# A nanobody against dihydroneopterin aldolase, replacement by replacement

The starting design is a 118-residue nanobody directed at dihydroneopterin aldolase, a folate-pathway enzyme, from Pseudomonadota. Every structure and outcome here is a computational prediction, untested by experiment.

Target: MTAKNTLSIAPKNNPKIGKRSVIMTEIEVMCSIGLHDFEKQAKQRVLIDLEVALDPDNEPNSDNVDDTLDYDKIREGVIAIATDRHHDLQETLARRILDCILAMKDVVGVIVMTSKPDVYPDCRSVSYRISAGDI

Starting nanobody: QVQLVETGGGLVQPGGSLKLSCAASGSISSLYAVGWYRQAPGKQRELVATMIASGKVYSEDSVKGRFTISRDNAKNTVYLQMNSLKPEDTAVYYCNAPLSSRYADEYWGQGTQVTVSS

The two are predicted to dock like this:
């Protein structure tokens, strides 16, 4: 009885997890964004990139979706914020997304980047990136 | 500083066509966007079509398929080709050019009247 119980307490080759993240790349949303009248009357394509840092000590205990972060809820929250009102600035949109995700259970850090890819012919996009927490 | 002058308005029968021109006093290729708005009497000014620096076009749904925006950078001129005109297209048409994506300042032309009537 005793030998069985003590053998699994600290296996020699059990790794210490350093970082865990969910990454979502180029979520495309048609947004009302920008300072000008045409930007208030027509929607623009915005790409949203996220890295969501999770507590390294909270790996799923089983191969079960109930034991892990639901990235559908992350996606739904992002789309809801990006479409619920007009934003004059990418900075405001990005901060609202950051605050929403950082408030989620088990999230320890977030990077958010918004990109407007359709603005200039001589650059790929105009982007804003913001981060907070342990990331 | 850019000045915008619209031409090409007039009286046209329903189903007819007109081509509006907007001549700019400076380079249009350096502007954030150049486009067209319209205002009917007693109505708010509304977007017709605009082209941003990338060449992407945004237009109001009721004119899609009938109106085409284009530009000639060498002539510093923006055009609005209007086909299949309807009485509800009757308005003063204004050329508009925002300076940049980060400042609210915009240039406006004086407007040109388009009247669609039998």
């Amino acid at each position: 009885m005793t030998a069985k119980n003590t053998l699994s307490i600290a296996p020699k080759n059990n790794p210490k997890i350093g970082k865990r993240s969910v990454i979502m790349t180029e979520i495309e949303v048609m947004c009302s964004i920008g300072l000008h009248d045409f930007e208030k009357q027509a929607k623009q394509r915005v790409l949203i990139d996220l890295e969501v840092a999770l507590d390294p000590d909270n790996e799923p205990n089983s191969d079960n979706v109930d034991d892990t972060l639901d990235y559908d809820k992350i996606r739904e929250g992002v789309i809801a914020i990006a479409t619920d009102r007009h934003h004059d600035l990418q900075e405001t949109l990005a901060r609202r997304i950051l605050d929403c995700i950082l408030a989620m259970k088990d999230v320890v850090g977030v990077i958010v980047m918004t990109s407007k890819p359709d603005v200039y012919p001589d650059c790929r996009s105009v982007s804003y990136r913001i981060s907070a927490g342990d990331i | 500083q850019v000045q915008l002058v619209e031409t090409g308005g007039g009286l046209v029968q329903p189903g007819g066509s007109l081509k509006l021109s907007c001549a700019a006093s400076g380079s249009i290729s350096s502007l954030y966007a150049v486009g067209w708005y319209r205002q009917a009497p007693g109505k708010q000014r509304e977007l017709v079509a605009t082209m941003i620096a990338s060449g992407k076009v945004y237009s109001e749904d009721s004119v899609k398929g009938r109106f085409t925006i284009s530009r000639d950078n060498a002539k510093n001129t923006v055009y609005l080709q209007m086909n299949s005109l309807k009485p509800e297209d009757t308005a003063v048409y204004y050329c508009n050019a925002p300076l940049s994506s980060r400042y609210a300042d915009e240039y406006w032309g004086q407007g040109t009247q388009v009247t669609v009537s039998s």

Numbering runs sequentially along each chain and follows no antibody scheme.

The nanobody gathers around target F38, which projects from a helix and meets binder Y32 and A33 in CDR1, Y37 and L47 in the framework, T50, I52 and Y58 in CDR2, and P98 in CDR3. CDR3 also hydrogen bonds to target H36 and forms a salt bridge with target E91, while CDR2 reaches the target loop spanning D118 to P121.

## 1. S54R

Binder S54, in CDR2, lies against target V119 and Y120 and hydrogen bonds to the backbone of D118 and V119. In the starting design, S54R seems strongly unfavorable to predicted binding, and it is dropped.

The model finds no reliable pose. Arginine may be awkward where a small serine approaches the target backbone so closely, but no contacts are available to confirm this.

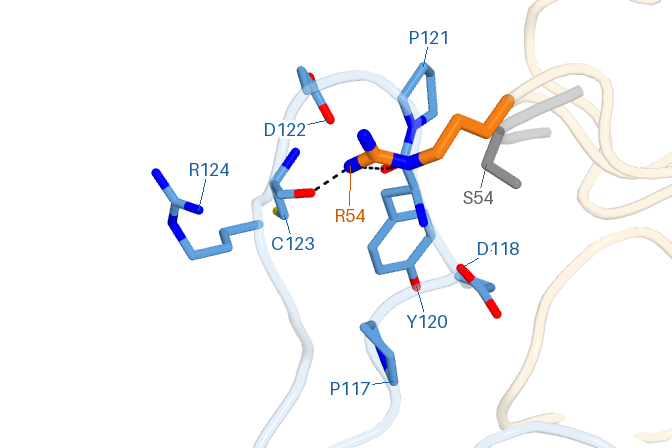
S54R beside target D118, Y120 and P121, with the old side chain gray, the new one orange and target residues blue. Dashes in these pictures mark polar contacts in a single prediction; only those that persist from model to model count as bonds in the text.

## 2. Y58N

Binder Y58, also in CDR2, rests on target F38, A42 and Q44. Carrying Y58N, the binder is predicted to attach about as firmly as before, so the starting design stays.

Asparagine keeps only the A42 contact. Binder L47 loses its backbone hydrogen bond to target Q41, but binder Y37 gains a bond to D37 and binder A53 meets Y120. These shifts may offset the loss of the ring.

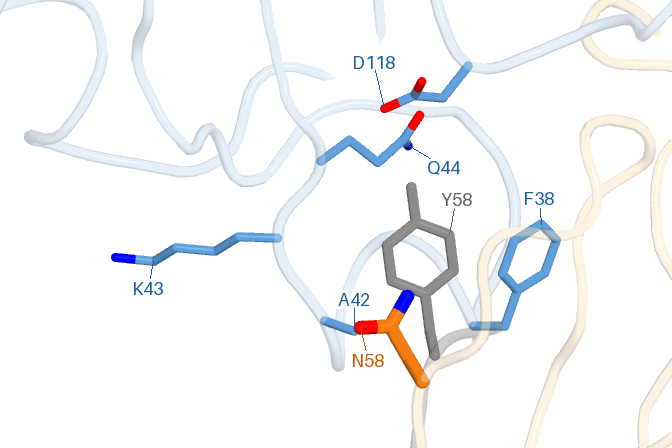
Y58N with target F38, A42 and Q44.

## 3. S54T, S101G and R102Y

Binder S54 holds the target backbone at D118 and V119. In CDR3, S101 hydrogen bonds to target Y120 and R102 pairs with target E91. With S54T, S101G and R102Y applied, modelled binding is greatly reduced, and the starting design stays.

No dependable pose emerges. Losing the salt bridge and a side-chain hydrogen bond could both matter, though this design cannot apportion the blame.

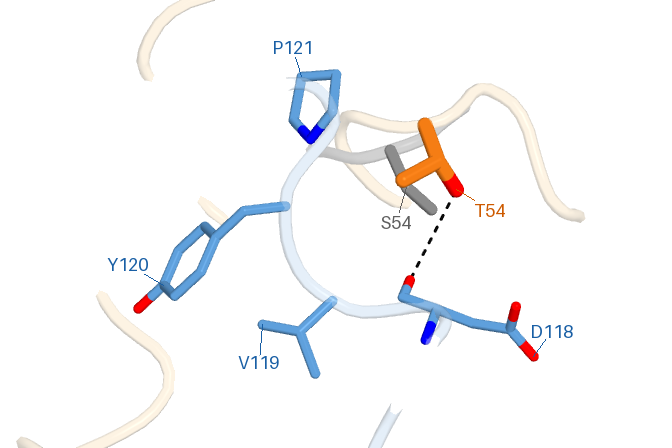
S54T with target D118, V119, Y120 and P121.

## 4. Y103T and A104Y

In CDR3, binder Y103 makes a backbone hydrogen bond to target H36, which A104 only grazes. Together, Y103T and A104Y boost predicted affinity, making this the best design so far.

T103 preserves the bond, which needs no ring, and Y104 settles against target L35. Covering that leucine is a plausible gain, although neither replacement is tested alone.

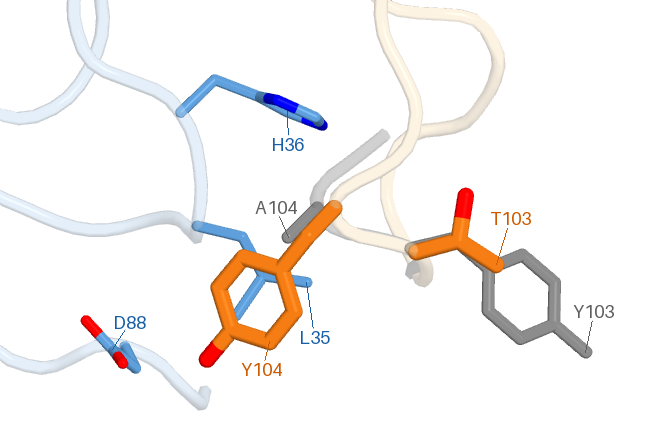
Y103T and A104Y with target L35, H36 and D88.

## 5. Y32D and Y58D

Binder Y32 touches target H36, F38, E39 and V119 and hydrogen bonds to E39, while Y58 covers F38, A42 and Q44. As for Y32D with Y58D, this binder is computed to bind far more loosely than the best design so far, and is discarded.

It has no convincing pose. The pair strips aromatic rings from around F38 and brings negative charge toward an already acidic surface, either of which could explain the result.

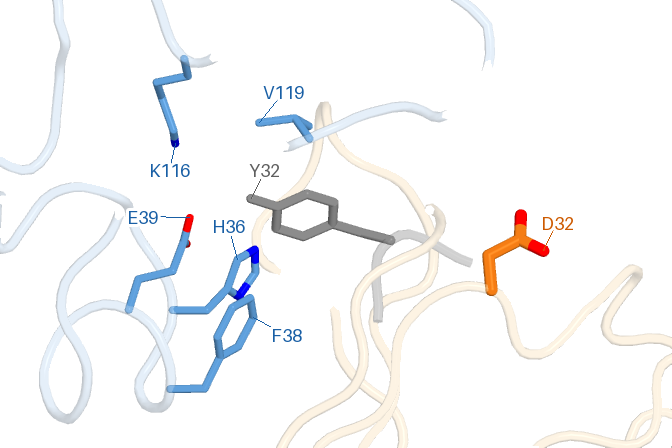
Y32D, laid onto the earlier design's pose, with target H36, F38, E39 and V119.

## 6. Y32F and I52T

Binder Y32 offers its hydroxyl to target E39, and I52 now touches both F38 and V119 of the target. The predicted grip of the Y32F and I52T variant loosens, so neither is kept.

F32 retains the ring contacts but cannot bond to E39. T52 keeps F38 and loses V119, and binder S54 loses its backbone bond to V119, though binder A53 picks up target P121. The missing hydroxyl and a polar threonine in a hydrophobic spot are both suspects.

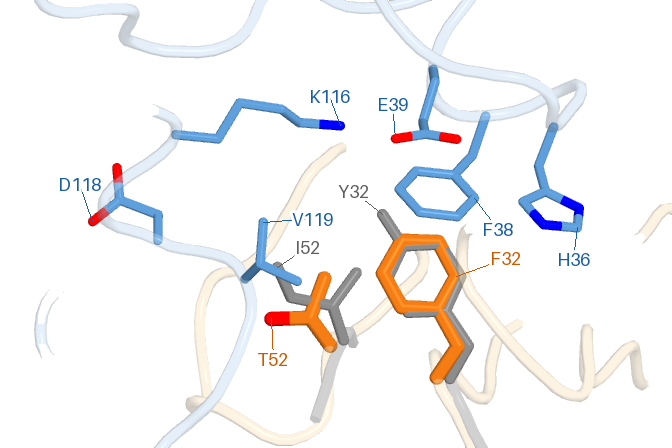
Y32F and I52T with target F38, E39 and V119.

## 7. A33P

Binder A33 sets its methyl group against target F38. Placed in the best design so far, A33P appears highly unfavorable to computed binding, and it is rejected.

The complex cannot be placed with confidence. Proline restricts the backbone and removes an amide hydrogen, so it may distort CDR1 just where it meets F38.

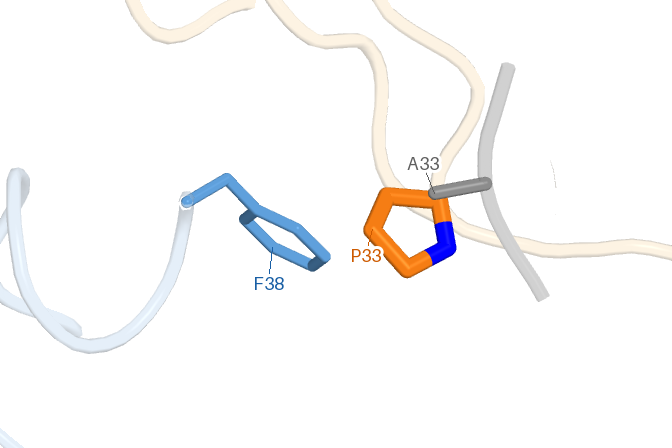
A33P, laid onto the earlier design's pose, with target F38.

## 8. A53Q

Binder A53, in CDR2, only brushes target V119, Y120 and P121. Carrying A53Q, the binder is expected to attach more firmly, and this becomes the best design so far.

Glutamine lies against Y120. Its extra length probably closes a gap that alanine leaves beside the ring.

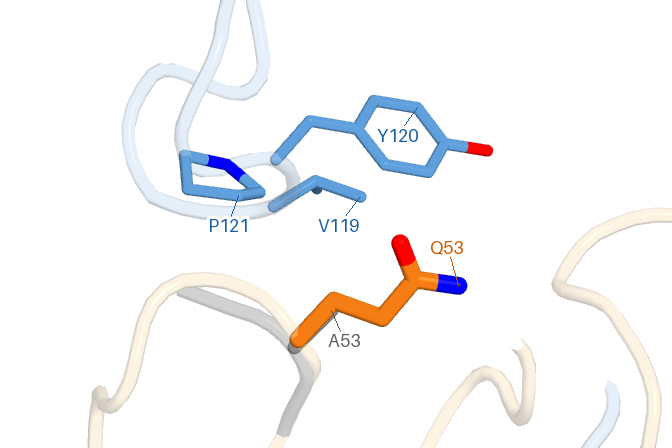
A53Q with target V119, Y120 and P121.

## 9. I52V and P98A

Binder I52 contacts target F38 and V119, and P98 contacts H36 and F38. With I52V and P98A applied, predicted binding is enhanced, and both enter the best design so far.

V52 keeps only F38 and A98 only H36. Elsewhere, binder Y32 gains a hydrogen bond to target K116, and binder E106 now leans on and bonds to target H36. Smaller side chains may let the surrounding loops seat better.

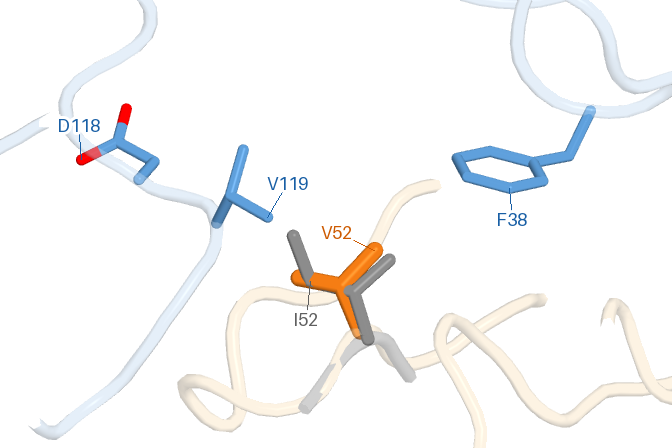
I52V with target F38, D118 and V119.

## 10. Y32F and S54R

Binder Y32 now hydrogen bonds to target E39 and K116, while S54 bonds to the backbone of D118 and V119 and touches Y120. Combining Y32F and S54R compromises predicted affinity, and the pair is set aside.

F32 forfeits both hydrogen bonds. This time arginine does find a pose, lying along target D118 to P121 and bonding to the backbone of P117, V119, Y120 and C123. It can therefore fit in this background, but its contacts apparently fail to cover the cost of the lost hydroxyl, of burying a charge, or both.

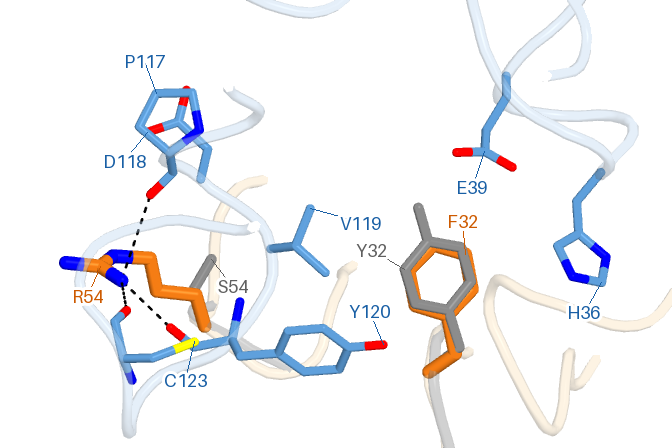
S54R and Y32F with target E39, P117, V119, Y120 and C123.

## 11. A33G and V52I

Binder A33 and V52 both touch target F38. With A33G and V52I, the binder is modelled to bind more loosely than the best design so far, which stands.

G33 makes no lasting target contact. I52 regains V119, but binder Y32 loses its bond to target K116. The missing methyl may matter, as may undoing part of design 9.

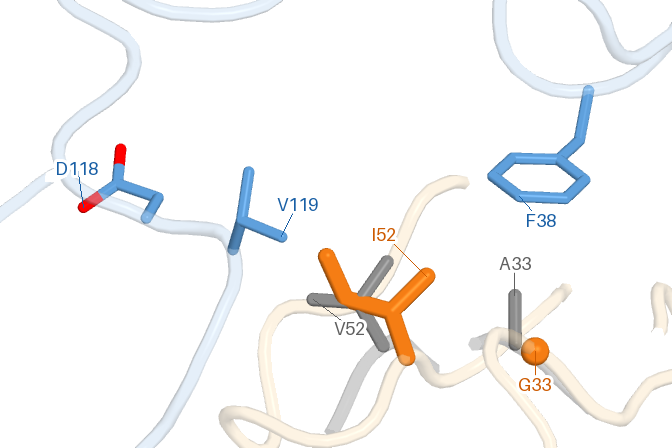
V52I and A33G with target F38, D118 and V119.

## 12. Y32P, K56N and E106S

Binder Y32 spans target H36, F38, E39, K116 and V119. K56, in CDR2, skims target D118, and E106 bonds to H36 and the D37 backbone. The computed grip of the Y32P, K56N and E106S variant loosens sharply, and all are dropped.

P32 retains only H36, N56 rests on D118, and S106 hardly reaches D37. The R102 salt bridge and T103 backbone bond also disappear from the binder. Losing the tyrosine is the likeliest cause, though it is not isolated.

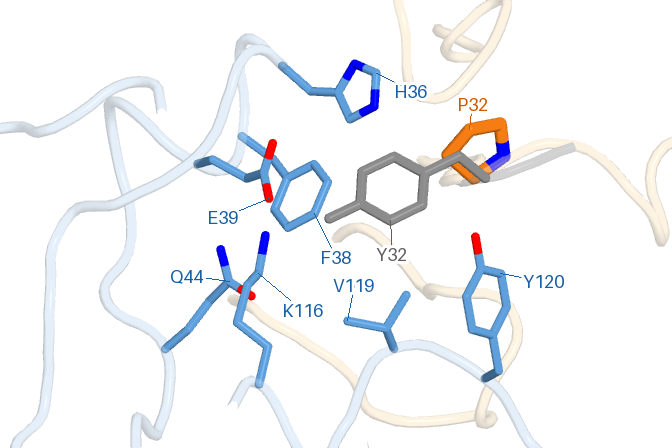
Y32P with target H36, F38, E39, K116 and V119.

## 13. R102Y

Binder R102 forms the salt bridge with target E91. On its own, R102Y seems unfavorable to predicted binding, so arginine stays.

Tyrosine makes only glancing contact with target L35. The ring apparently offers little in exchange for the charge pair, which may also account for part of design 3's loss.

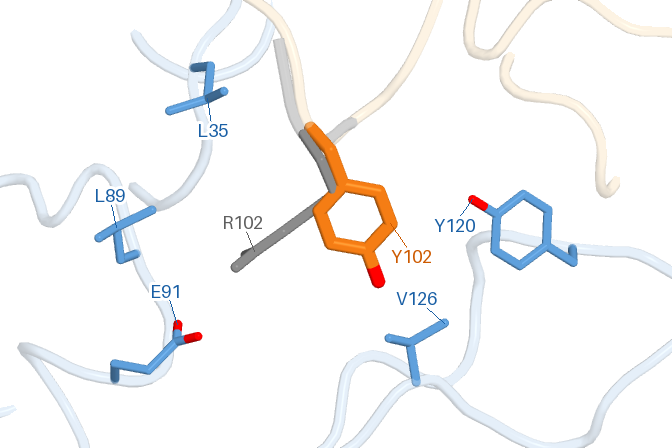
R102Y with target L35, E91 and Y120.

## 14. E106Q

Binder E106 bonds to target H36 and the D37 backbone, but also sits near D37's negative charge. Carrying E106Q, the binder is predicted to attach with about equal firmness, and the replacement is not adopted.

Glutamine loses those bonds and scarcely touches D37. Relief from repulsion may balance the lost contacts.

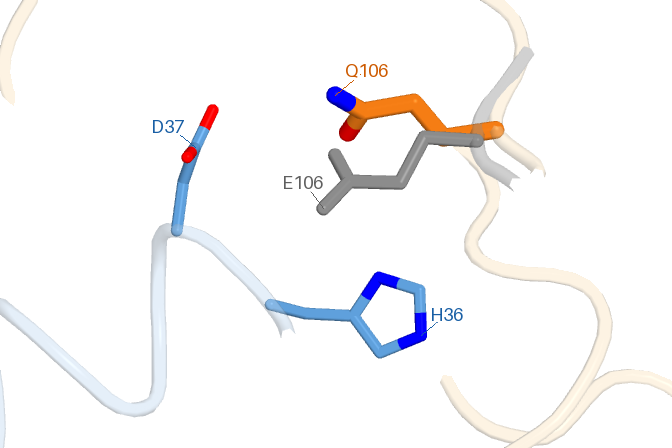
E106Q with target H36 and D37.

## 15. S101P, D105I and E106D

In CDR3, binder S101 now only skirts target L35, H36 and Y120, D105 grazes H36, and E106 bonds to H36 while close to D37. With S101P, D105I and E106D applied, modelled binding is enhanced, and this becomes the best design so far.

P101 nestles against target V119 and Y120, while I105 remains peripheral. The shorter D106 keeps the H36 bond without crowding D37. Binder V52 gains target V119 and Q53 gains P121, although the Y32 bond to K116 and the S54 backbone bond to V119 go. Better packing and less repulsion could both contribute.

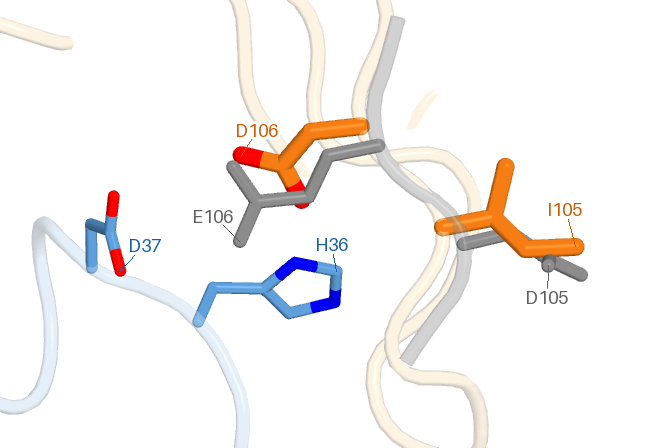
E106D and D105I with target H36 and D37.

## 16. Y58I and R102F

Binder Y58 covers target F38, A42 and Q44, and R102 pairs with E91. Together, Y58I and R102F compromise predicted affinity, and neither is kept.

I58 reaches only F38, and F102 just brushes target L35 and Y120. Given designs 2 and 13, the lost salt bridge is the more likely cause.

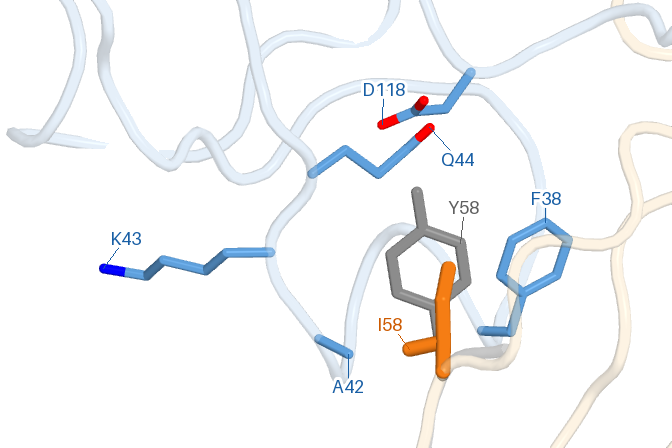
Y58I with target F38, A42 and Q44.

## The best design and what this target wants

Design 15 is the best overall, with a confidently modelled interface and far better predicted binding than the start. It carries I52V, A53Q, P98A, S101P, Y103T, A104Y, D105I and E106D.

Final nanobody: QVQLVETGGGLVQPGGSLKLSCAASGSISSLYAVGWYRQAPGKQRELVATMVQSGKVYSEDSVKGRFTISRDNAKNTVYLQMNSLKPEDTAVYYCNAALSPRTYIDYWGQGTQVTVSS

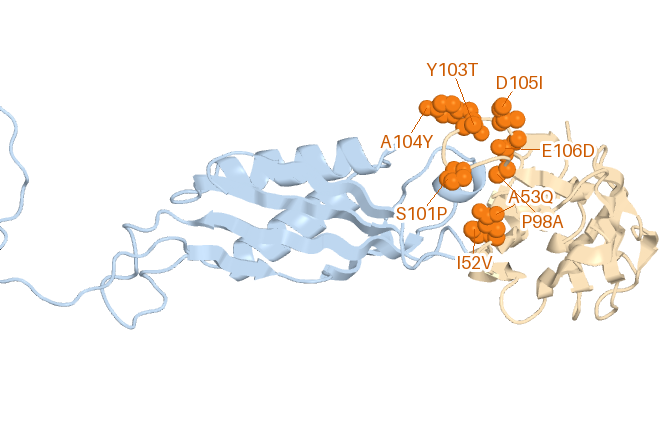
The final complex, with the target pale blue, the binder pale orange and side chains that differ from the start as orange spheres.

The predictions favor a snug, largely hydrophobic enclosure for target F38, with alanine at binder position 33, valine at 52 and framework Y37 and L47 alongside. At 32 they favor tyrosine, whose ring packs while its hydroxyl reaches target E39. Position 58 is more forgiving, tolerating asparagine.

Along the target's D118 to P121 loop, they favor glutamine at binder 53, serine at 54 and proline at 101. In CDR3 they favor arginine at 102 for target E91, and tyrosine at 104, which in the final model covers target L35 and hydrogen bonds to D88. Target H36 is held by the binder backbone at 100 and 103 and by a short aspartate at 106. Apart from Q53, the gains come in groups, so individual credit remains uncertain.

The predictions argue against proline or glycine at binder 33, arginine at 54, an aromatic ring in place of R102, and any of the tested substitutes for Y32, though several of these are seen only in combination.